Q: What chemical problem does this target site pose for an antibody?

A: It is mostly helical and has two characters. Alanine, valine, leucine, isoleucine and aromatic side chains form a greasy surface, while arginines and a glutamate put charge around it. A binder has to cover the grease without stranding polar groups, and answer the charges with suitable partners.

Q: What is the target, and where does the antibody start?

A: The target is a RelE/ParE-family toxin, from a bacterial toxin-antitoxin system in Isosphaeraceae. Everything here, structures and binding outcomes alike, is computed; nothing has been measured.

Q: Here are the sequences, with each chain numbered sequentially from its first residue.
Target: MKYRVVVTARARADAVEAFRWMFERSPDAAARWYVGLEKAIAALAETPMRHPVAEEESEHLGIPLRQMLYGRRRGVHRILFSIEHDVVTLHFIRHGAQGPIEH
Starting antibody, heavy and light: VH: QVQLVESGAEVKKPGSSVKVSCKASGGRFGDYSISWVRQAPGQGPEWMGGIIENEGEPKYAPKFQGRVTITADDFAGTVYMELSSLRSEDTAMYYCAKFELHGLHYFLDVWGKGTTVTVSS VL: QSVLTQPPSVSAAPGQKVTISCSGSSSIIVFHHISWYQQLPGTAPKLLIYDNNPRLSGIPDRFSGSKSGTSATLGITGLQTGDEADYYCGTSDIQFQYSWVFGGGTKLTVL

This is the structural model for those sequences.
């Protein structure tokens, strides 16, 4: 079963913001990060339900969200997405050091 | 299938403004991001700017920042481009075109036939 | 001044193969997903190739795209006189959401 992956305007803006932050420090690292992110997002077309429920964010936002971890070391990001029928929708891409989205 | 139709050709004097419309049909207008591209005679296409459905703010190429205003009427399914302070160098074919979104990347897939804006005398 | 550089012209005889190059800056960030457009005389640009390789539905397989580093190539085999057109590469700038840029264009002449 293959899912259609849709990226919201917010998630796209999150990706651009993270990219810009890394680019200021290391253009080569930012480029590699972005290419890997594209691959990770594309991989959600296959068995996206393998990724754990983001219970805190799901309860807080009232949306059933799952999370995929992308990256390593200090560059870990949480990709927050939902699944409805055969569509995966990315809602947020958050750096691991960022505080809660909302309290 | 999505179709894009620009408004009719216009002849303008230097220093004036022109407002061109782009009507989308064959899908919901709000589902598409519309860009404006111009092409002067003998030149390549230049992206001028675009508006993204449901995001509010249009985006502009640096060359046109300050002279171009792009707006949308979601109810009418129409996007407008206004270019001010016209010069003879603005004589060109003006196209509207749609961004197709694939994950984090996008490309211009559907184009209108274009409309001529002539700035003379 | 385009950030995407293309040769101004290329030519070949009917039946032959031609390649058209598109070169970006040394930064791969500007040069991630290359699209190729054909513009026949008096018409709007027409999408041929998106995301570096895939052909839009209805485009014959004698048109092909490839990308390596900051260089991309449109290949056309079995050239026909109807292929005589201007060809443009295009891409987005990752740093600016929903931006777009075209190459300067390549005029293909079929002799």
């Amino acid at each position: 079963m293959k899912y259609r992956v849709v990226v919201t305007a917010r998630a796209r803006a999150d990706a651009v913001e993270a990219f810009r932050w890394m680019f200021e420090r290391s253009p080569d690292a930012a480029a590699r990060w972005y290419v890997g992110l594209e691959k990770a997002i594309a991989a959600l077309a296959e068995t996206p339900m393998r990724h754990p429920v983001a219970e805190e964010e799901s309860e807080h936002l009232g949306i059933p969200l799952r999370q995929m971890l992308y990256g390593r070391r200090r560059g870990v990001h949480r990709i927050l997405f939902s699944i409805e029928h055969d569509v995966v929708t990315l809602h947020f891409i958050r750096h691991g050091a960022q505080g809660p989205i909302e309290h | 299938q999505v179709q894009l139709v620009e408004s009719g050709a216009e002849v303008k004097k230097p220093g004036s403004s022109v407002k061109v419309s782009c009507k989308a049909s064959g899908g919901r207008f709000g589902d598409y991001s519309i860009s404006w591209v111009r092409q002067a005679p003998g030149q390549g296409p230049e992206w001028m700017g675009g508006i993204i459905e449901n995001e509010g703010e249009p985006k502009y190429a640096p060359k046109f920042q300050g002279r171009v205003t792009i707006t949308a009427d979601d109810f009418a399914g129409t996007v407008y481009m206004e270019l001010s302070s016209l010069r003879s160098e603005d004589t060109a074919m003006y196209y509207c075109a749609k961004f197709e979104l694939h994950g984090l990347h996008y490309f211009l897939d559907v184009w209108g036939k274009g409309t001529t804006v002539t700035v003379s005398s | 001044q385009s950030v995407l550089t293309q040769p101004p012209s290329v030519s070949a005889a009917p039946g032959q193969k031609v390649t058209i190059s598109c070169s970006g800056s040394s930064s791969i960030i500007v040069f991630h997903h290359i699209s190729w457009y054909q513009q026949l005389p008096g018409t709007a640009p027409k999408l041929l190739i998106y995301d570096n390789n895939p052909r839009l539905s209805g485009i014959p397989d004698r048109f092909s795209g490839s990308k390596s580093g900051t260089s991309a190539t449109l290949g056309i085999t079995g050239l026909q006189t109807g292929d005589e057109a201007d060809y443009y590469c295009g891409t987005s700038d990752i740093q600016f959401q929903y931006s777009w840029v075209f190459g300067g264009g390549t005029k293909l002449t079929v002799l």

Q: The first round pairs two swaps in light CDR-L3, I94G and Q95S. In the parent, light Ile94 packs against target Phe19 and Tyr34. Light Gln95 lies against Phe19 and Phe23, and its backbone hydrogen-bonds to Arg20. Is the I94G, Q95S variant predicted to bind the target more strongly?

A: No, it is predicted to bind much more weakly, so the parent stays. The model no longer settles on a reliable placement, so there are no new contacts to read. Both swaps shrink side chains that cover target aromatics, which probably matters, but the pair can't say which loss counts more.

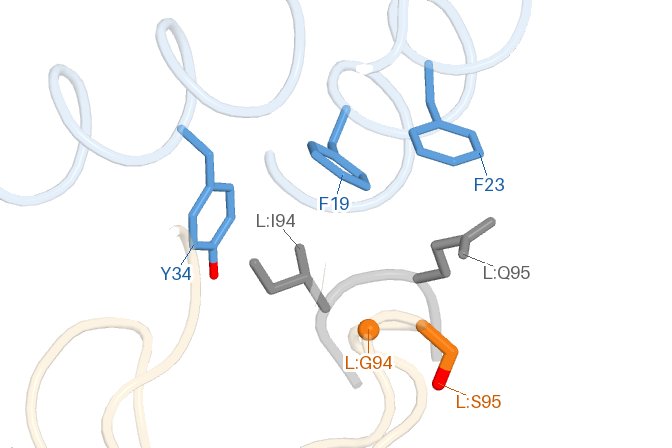
Light I94G and Q95S on the parent's pose, with old side chains in gray, new ones in orange and target Phe19, Phe23 and Tyr34 in blue. Dashes in these pictures mark polar contacts in a single prediction; the text goes by what most predictions agree on, which may be fewer bonds.

Q: Next is S92Q, also in light CDR-L3. Light Ser92 has no lasting contact with the target. What does S92Q do to predicted affinity?

A: Raises it, so S92Q is carried forward into the new parent. Light Gln92 only grazes target Tyr34, though. The longer polar side chain can reach further than serine, but so slight a contact doesn't really explain the gain.

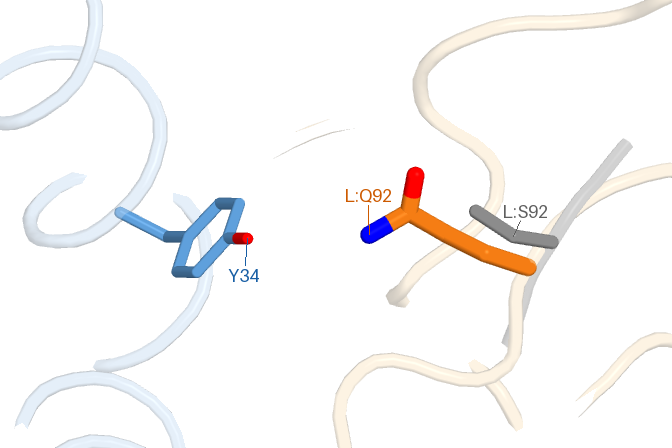
Light S92Q beside target Tyr34.

Q: Now the heavy chain: L101H in CDR-H3, where heavy Leu101 makes only a glancing contact with target Arg12. Is L101H predicted to be deleterious to binding?

A: No, it is predicted to be about neutral, and the parent is kept. Heavy His101 sits more firmly against Arg12, and heavy Glu53 gains a salt bridge to that arginine. Against this, heavy Leu104 loses its backbone hydrogen bond to Arg12, and light Gln97 lets go of Arg12 and the backbone of Ala9. Gains and losses may roughly cancel.

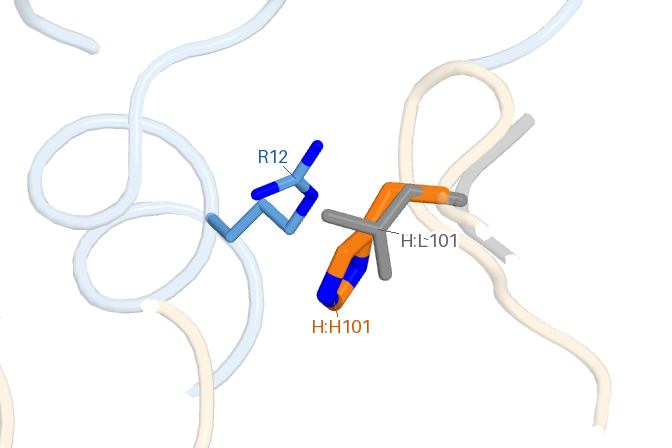
Heavy L101H beside target Arg12.

Q: Heavy Leu104, also in CDR-H3, packs among target Arg12, Ala15, Tyr34, Leu37, Glu38 and Ile41, and its backbone hydrogen-bonds to Arg12. The swap is L104Q. Weaker or stronger, by prediction: the binder with L104Q?

A: Much weaker, and the parent stands. No dependable placement of the complex emerges, so its contacts can't be compared. The likely problem is polarity: glutamine puts an amide where leucine was covering a largely greasy surface.

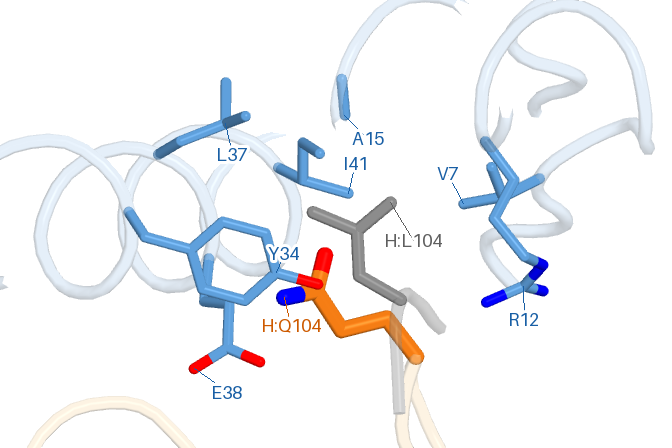
Heavy L104Q on the parent's pose, with target Val7, Arg12, Ala15, Tyr34, Leu37, Glu38 and Ile41.

Q: Light Tyr98, in CDR-L3, packs on target Arg12 and hydrogen-bonds to it. Y98F keeps the ring and removes the hydroxyl. Is the Y98F variant predicted to bind more strongly?

A: No, it is predicted to be comparable, and the parent doesn't change. Light Phe98 has no lasting contact with the target, yet almost nothing is lost. Tyrosine's contacts with Arg12 therefore seem to contribute little in this parent.

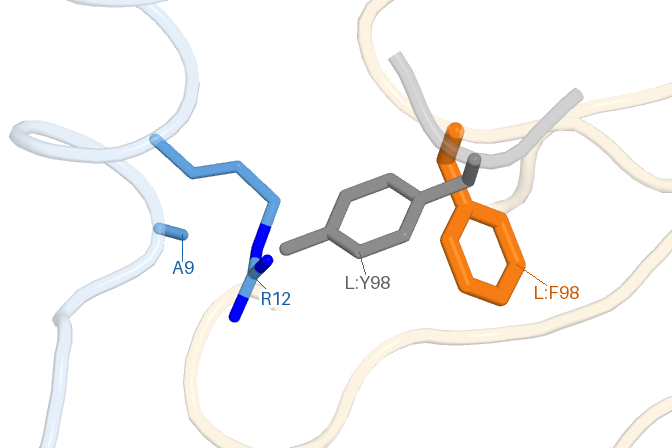
Light Y98F near target Ala9 and Arg12.

Q: The next round joins heavy L104I to light Q97F. Heavy Leu104 has the contacts already described. Light Gln97, in CDR-L3, packs on target Arg12 and Ala13 and hydrogen-bonds to the backbone of Ala9. What does the pair do to predicted affinity?

A: Reduces it, so neither swap is kept. Heavy Ile104 still covers Tyr34, Leu37, Glu38 and Ile41 and adds Val7, but it gives up Ala15, and its backbone bonds to Tyr34 instead of Arg12. Light Phe97 moves to Val16, losing glutamine's polar contact. Light Tyr98 also loses its bond to Arg12. Either swap could be responsible; the pair doesn't separate them.

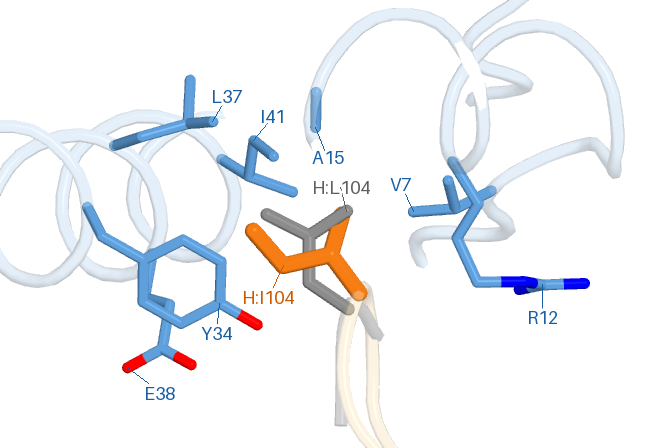
Heavy L104I among target Val7, Arg12, Ala15, Tyr34, Leu37, Glu38 and Ile41.

Q: Two light-chain swaps come together here: I29Y in CDR-L1 and Y98D in CDR-L3. Light Ile29 packs on target Phe23, and light Tyr98 contacts Arg12 as before. Is this pair predicted to be deleterious?

A: No, it is predicted to be advantageous, and both swaps enter the new parent. Light Asp98 forms a salt bridge with Arg12, while light Tyr29 merely brushes Ala31. The whole pose shifts, and heavy Leu101 and Tyr106 now pack on Arg12. An acid facing an arginine is a plausible source of the gain, but I29Y isn't tested alone. One awkward feature appears: heavy Lys59 lies near Arg20, positive beside positive.

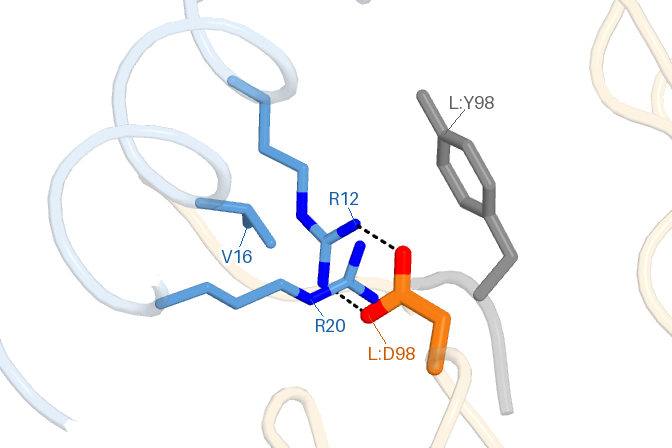
Light Y98D, with the old binder laid onto the new pose, near target Arg12, Val16 and Arg20.

Q: Heavy Tyr106, in CDR-H3, now packs on target Arg12. Weaker or stronger, by prediction: the binder with Y106A?

A: Weaker, so tyrosine stays. Heavy Ala106 has no lasting contact with the target, and heavy Leu101 also comes away from Arg12. Light Tyr29 and Gln95 pick up Phe23 and Phe19, but that doesn't make up the difference. The simplest inference is that alanine is too small to cover the arginine.

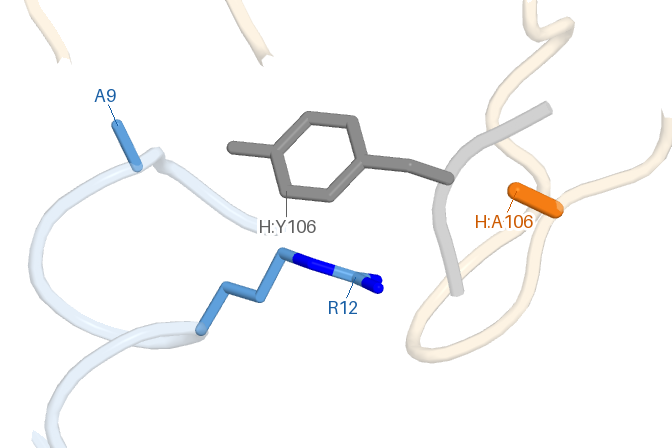
Heavy Y106A near target Ala9 and Arg12.

Q: Back to heavy Leu104, which in this parent packs on target Arg12, Ala15, Tyr34, Leu37 and Ile41 and keeps its backbone bond to Arg12. The swap is L104M. Is the L104M variant predicted to bind more strongly?

A: No, it is predicted to bind more weakly, and leucine is retained. Heavy Met104 keeps the backbone bond and much of the greasy contact, adding Val7 and Glu38, but it no longer packs on Ala15 or Arg12. Being hydrophobic seems not to be enough here; the side chain's shape probably matters too.

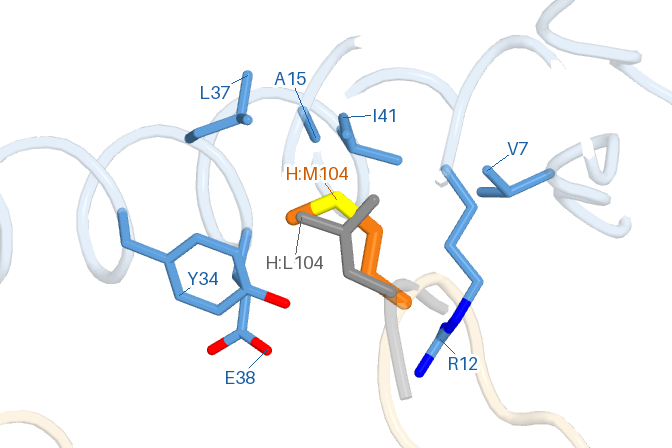
Heavy L104M among target Val7, Arg12, Ala15, Tyr34, Leu37, Glu38 and Ile41.

Q: What does L104G, at the same heavy-chain position and from the same parent, do to predicted affinity?

A: Reduces it greatly, and the parent holds. Once more the model finds no trustworthy arrangement. Glycine has no side chain to fill the space leucine occupied, which is a likely reason for the collapse.

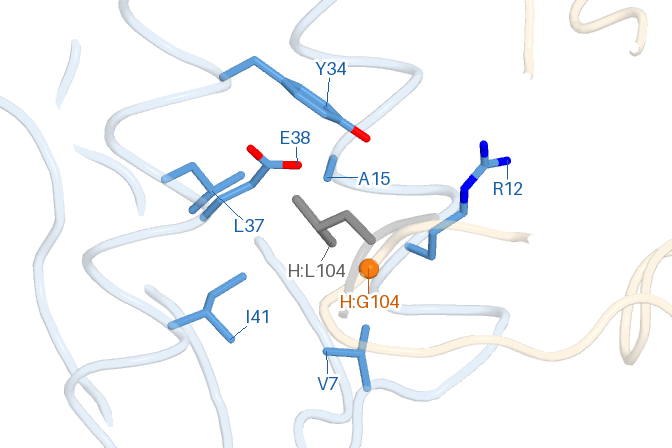
Heavy L104G on the parent's pose, with target Val7, Arg12, Ala15, Tyr34, Leu37, Glu38 and Ile41.

Q: This round brings in two arginines on the light chain, Y29R and I94R. Light Tyr29 only brushes target Ala31. Light Ile94 packs on Val16, Phe19 and Tyr34, with a backbone hydrogen bond to Arg20. Is the pair predicted to be deleterious?

A: Yes, strongly deleterious, so neither is adopted. Light Arg29 actually gains contacts: a salt bridge to Asp28 and packing on Phe23 and Pro27. Light Arg94 still touches Phe19 and Tyr34, but Val16 and the backbone bond to Arg20 are lost, as is light Gln92's bond to Arg12. A positive charge replacing a greasy side chain at 94 is the likelier fault, though the two swaps aren't separated.

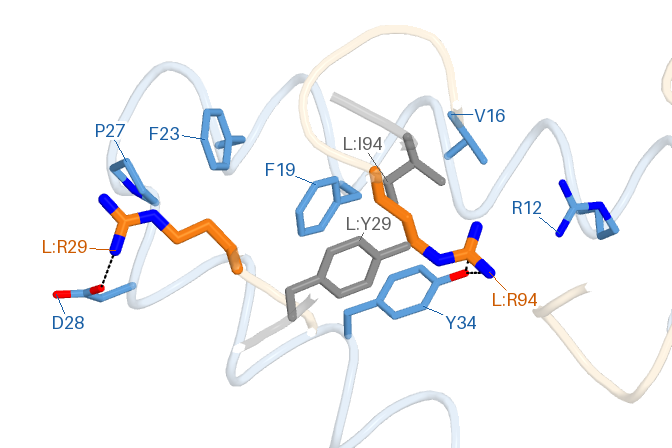
Light Y29R and I94R, with target Arg12, Val16, Phe19, Phe23, Pro27, Asp28 and Tyr34.

Q: Now heavy Y106W is paired with light Y29M. Heavy Tyr106 packs on target Arg12, and light Tyr29 still only brushes Ala31. Weaker or stronger, by prediction: the binder with both?

A: Neither; it is predicted to be about level, and the parent remains. Heavy Trp106 keeps Arg12 and reaches Ala9, while light Met29 has no lasting contact. Elsewhere, heavy Leu104 loses Ala15 and light His33 loses its hydrogen bond to Glu38. Another large aromatic appears tolerable at 106, with the caveat that two swaps are mixed.

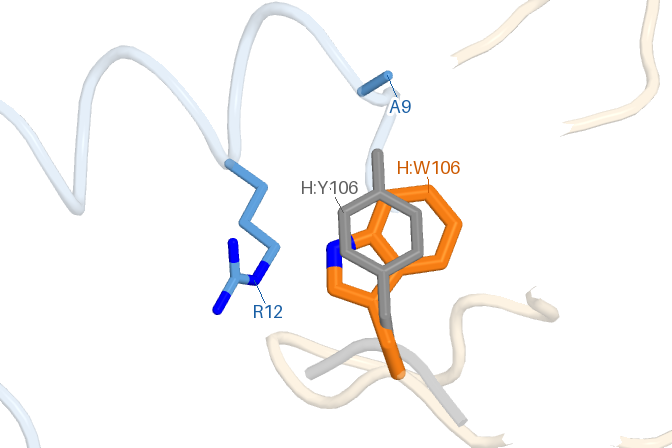
Heavy Y106W with target Ala9 and Arg12.

Q: Next are heavy G103A, in CDR-H3, and light H33F, in CDR-L1. Heavy Gly103 just grazes target Val7. Light His33 packs on Glu38 and hydrogen-bonds to it. Is this variant predicted to bind more strongly?

A: No, it is predicted to bind far more weakly, and both swaps are dropped. Heavy Ala103 grazes Val7 just as glycine did. Light Phe33 packs on Tyr34 and Glu38 but can't hydrogen-bond to the glutamate through its side chain. That loss may contribute, but the contacts don't clearly account for so large a drop, and G103A could share the blame.

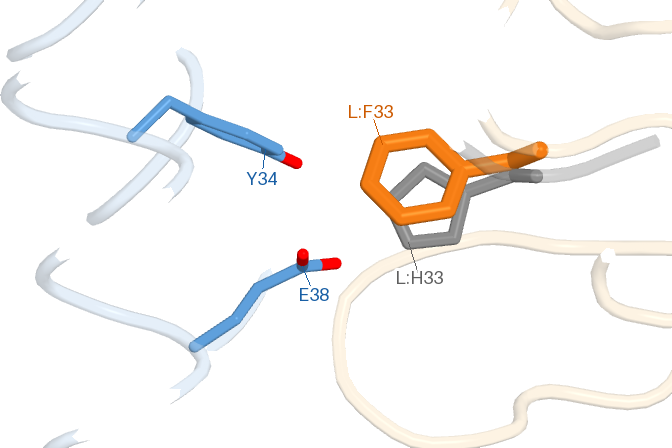
Light H33F with target Tyr34 and Glu38.

Q: Heavy Glu55, in CDR-H2, has only faint contact with target Ala9, Arg10 and Ala13. What does E55L do to predicted affinity?

A: Raises it, and heavy Leu55 joins the new parent. It packs properly on Ala9 and Ala13, and light Gln95 regains Phe19. A greasy side chain probably suits those two alanines better than a charged one.

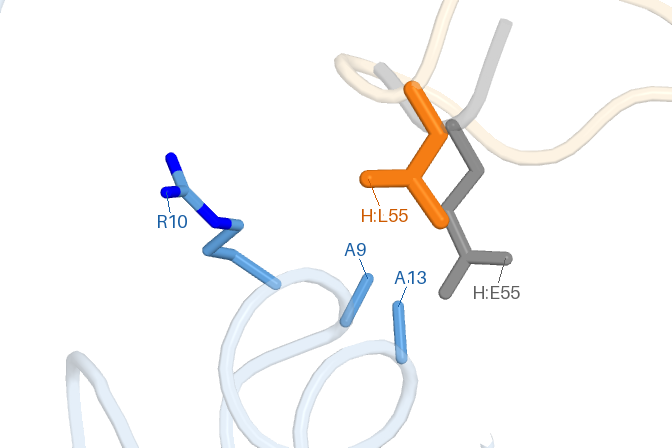
Heavy E55L with target Ala9, Arg10 and Ala13.

Q: Heavy Y106S now comes with light Q95R. Heavy Tyr106 packs on target Arg12, and light Gln95 packs on Phe19 and Phe23. Is the pair predicted to be deleterious?

A: Yes, severely, so the parent is unchanged. Heavy Ser106 has no lasting contact, and light Arg95 only skims Val16, Phe19 and Arg20. The backbone bond from heavy Leu104 to Arg12 and light Gln92's bond to the same residue both disappear. Losing the aromatic at 106 and adding positive charge near Arg20 may both hurt, in unknown proportion.

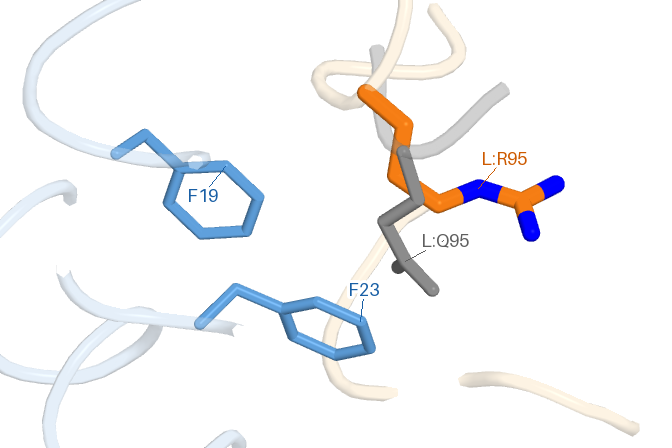
Light Q95R with target Phe19 and Phe23.

Q: Heavy L101H returns in the current parent, where heavy Leu101 packs on both target Val7 and Arg12. Weaker or stronger, by prediction: the binder with L101H?

A: Weaker this time, and leucine stays. Heavy His101 keeps Arg12 but loses Val7, and light Gln92 loses its bond to Arg12. The same swap was neutral when Leu101 barely touched the target, so its cost probably reflects the greasy contact leucine has since gained.

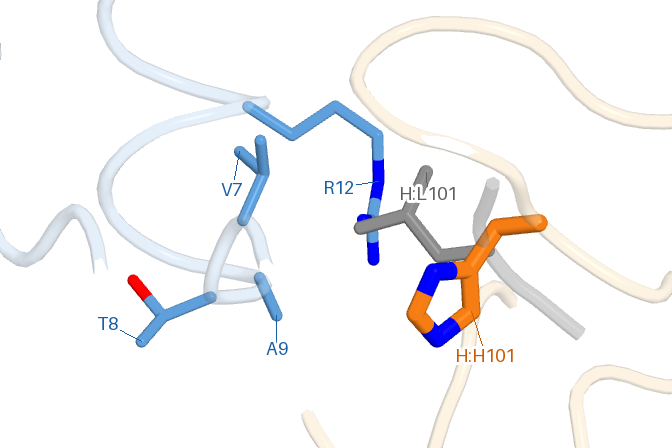
Heavy L101H with target Val7, Thr8, Ala9 and Arg12.

Q: And heavy L101H combined with light V30R? Light Val30, in CDR-L1, has no lasting contact with the target. Is this variant predicted to bind more strongly?

A: No, it is predicted to bind far more weakly, and the parent is kept. Light Arg30 does form a salt bridge with Asp28, but heavy His101 now only grazes Val7, and light Gln95 loses Phe19. The new charge pair evidently doesn't rescue the design, and the contacts don't fully explain the size of the fall.

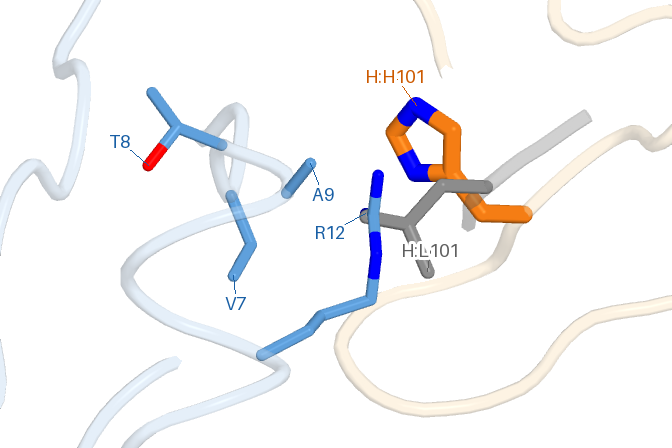
Heavy L101H, from the pair with light V30R, near target Val7, Thr8, Ala9 and Arg12.

Q: Which design is best overall?

A: The parent set by E55L. It carries heavy E55L with light I29Y, S92Q and Y98D, and is predicted to bind far more strongly than the start.
Final antibody, heavy and light: VH: QVQLVESGAEVKKPGSSVKVSCKASGGRFGDYSISWVRQAPGQGPEWMGGIIENLGEPKYAPKFQGRVTITADDFAGTVYMELSSLRSEDTAMYYCAKFELHGLHYFLDVWGKGTTVTVSS VL: QSVLTQPPSVSAAPGQKVTISCSGSSSIYVFHHISWYQQLPGTAPKLLIYDNNPRLSGIPDRFSGSKSGTSATLGITGLQTGDEADYYCGTQDIQFQDSWVFGGGTKLTVL

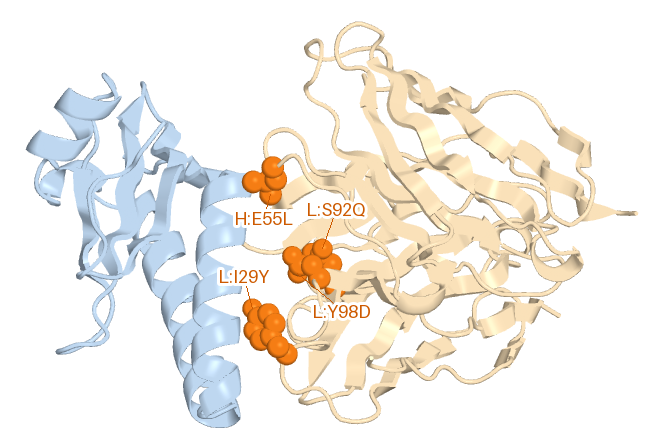
The whole final complex, target in pale blue and binder in pale orange, with side chains that differ from the start as orange spheres.

Q: So what does this target want from a binder?

A: The predictions favor leucine at heavy 104, above all. Glutamine and glycine fail badly there, methionine is weaker, and isoleucine is weaker in a pair. Leucine at heavy 55 suits Ala9 and Ala13, and leucine at heavy 101 is worth keeping once it reaches Val7.

Around Arg12, they favor a large aromatic at heavy 106 and, more tentatively, an acid at light 98, since Y98D arrived with I29Y. Glutamine at light 92 helps, for reasons the contacts leave partly open.

On the light chain, the safer choices are isoleucine at 94, glutamine at 95 and histidine at 33, the last able to hydrogen-bond to Glu38. Those positions were changed only in pairs, so the evidence is suggestive.

What to avoid is polar or missing side chains at heavy 104, small ones at heavy 106, and, probably, added arginines at light 94 and 95. A new salt bridge at the edge, as with arginine at light 29 or 30, doesn't offset damage elsewhere. Heavy Lys59, close to Arg20, remains an untested weak point.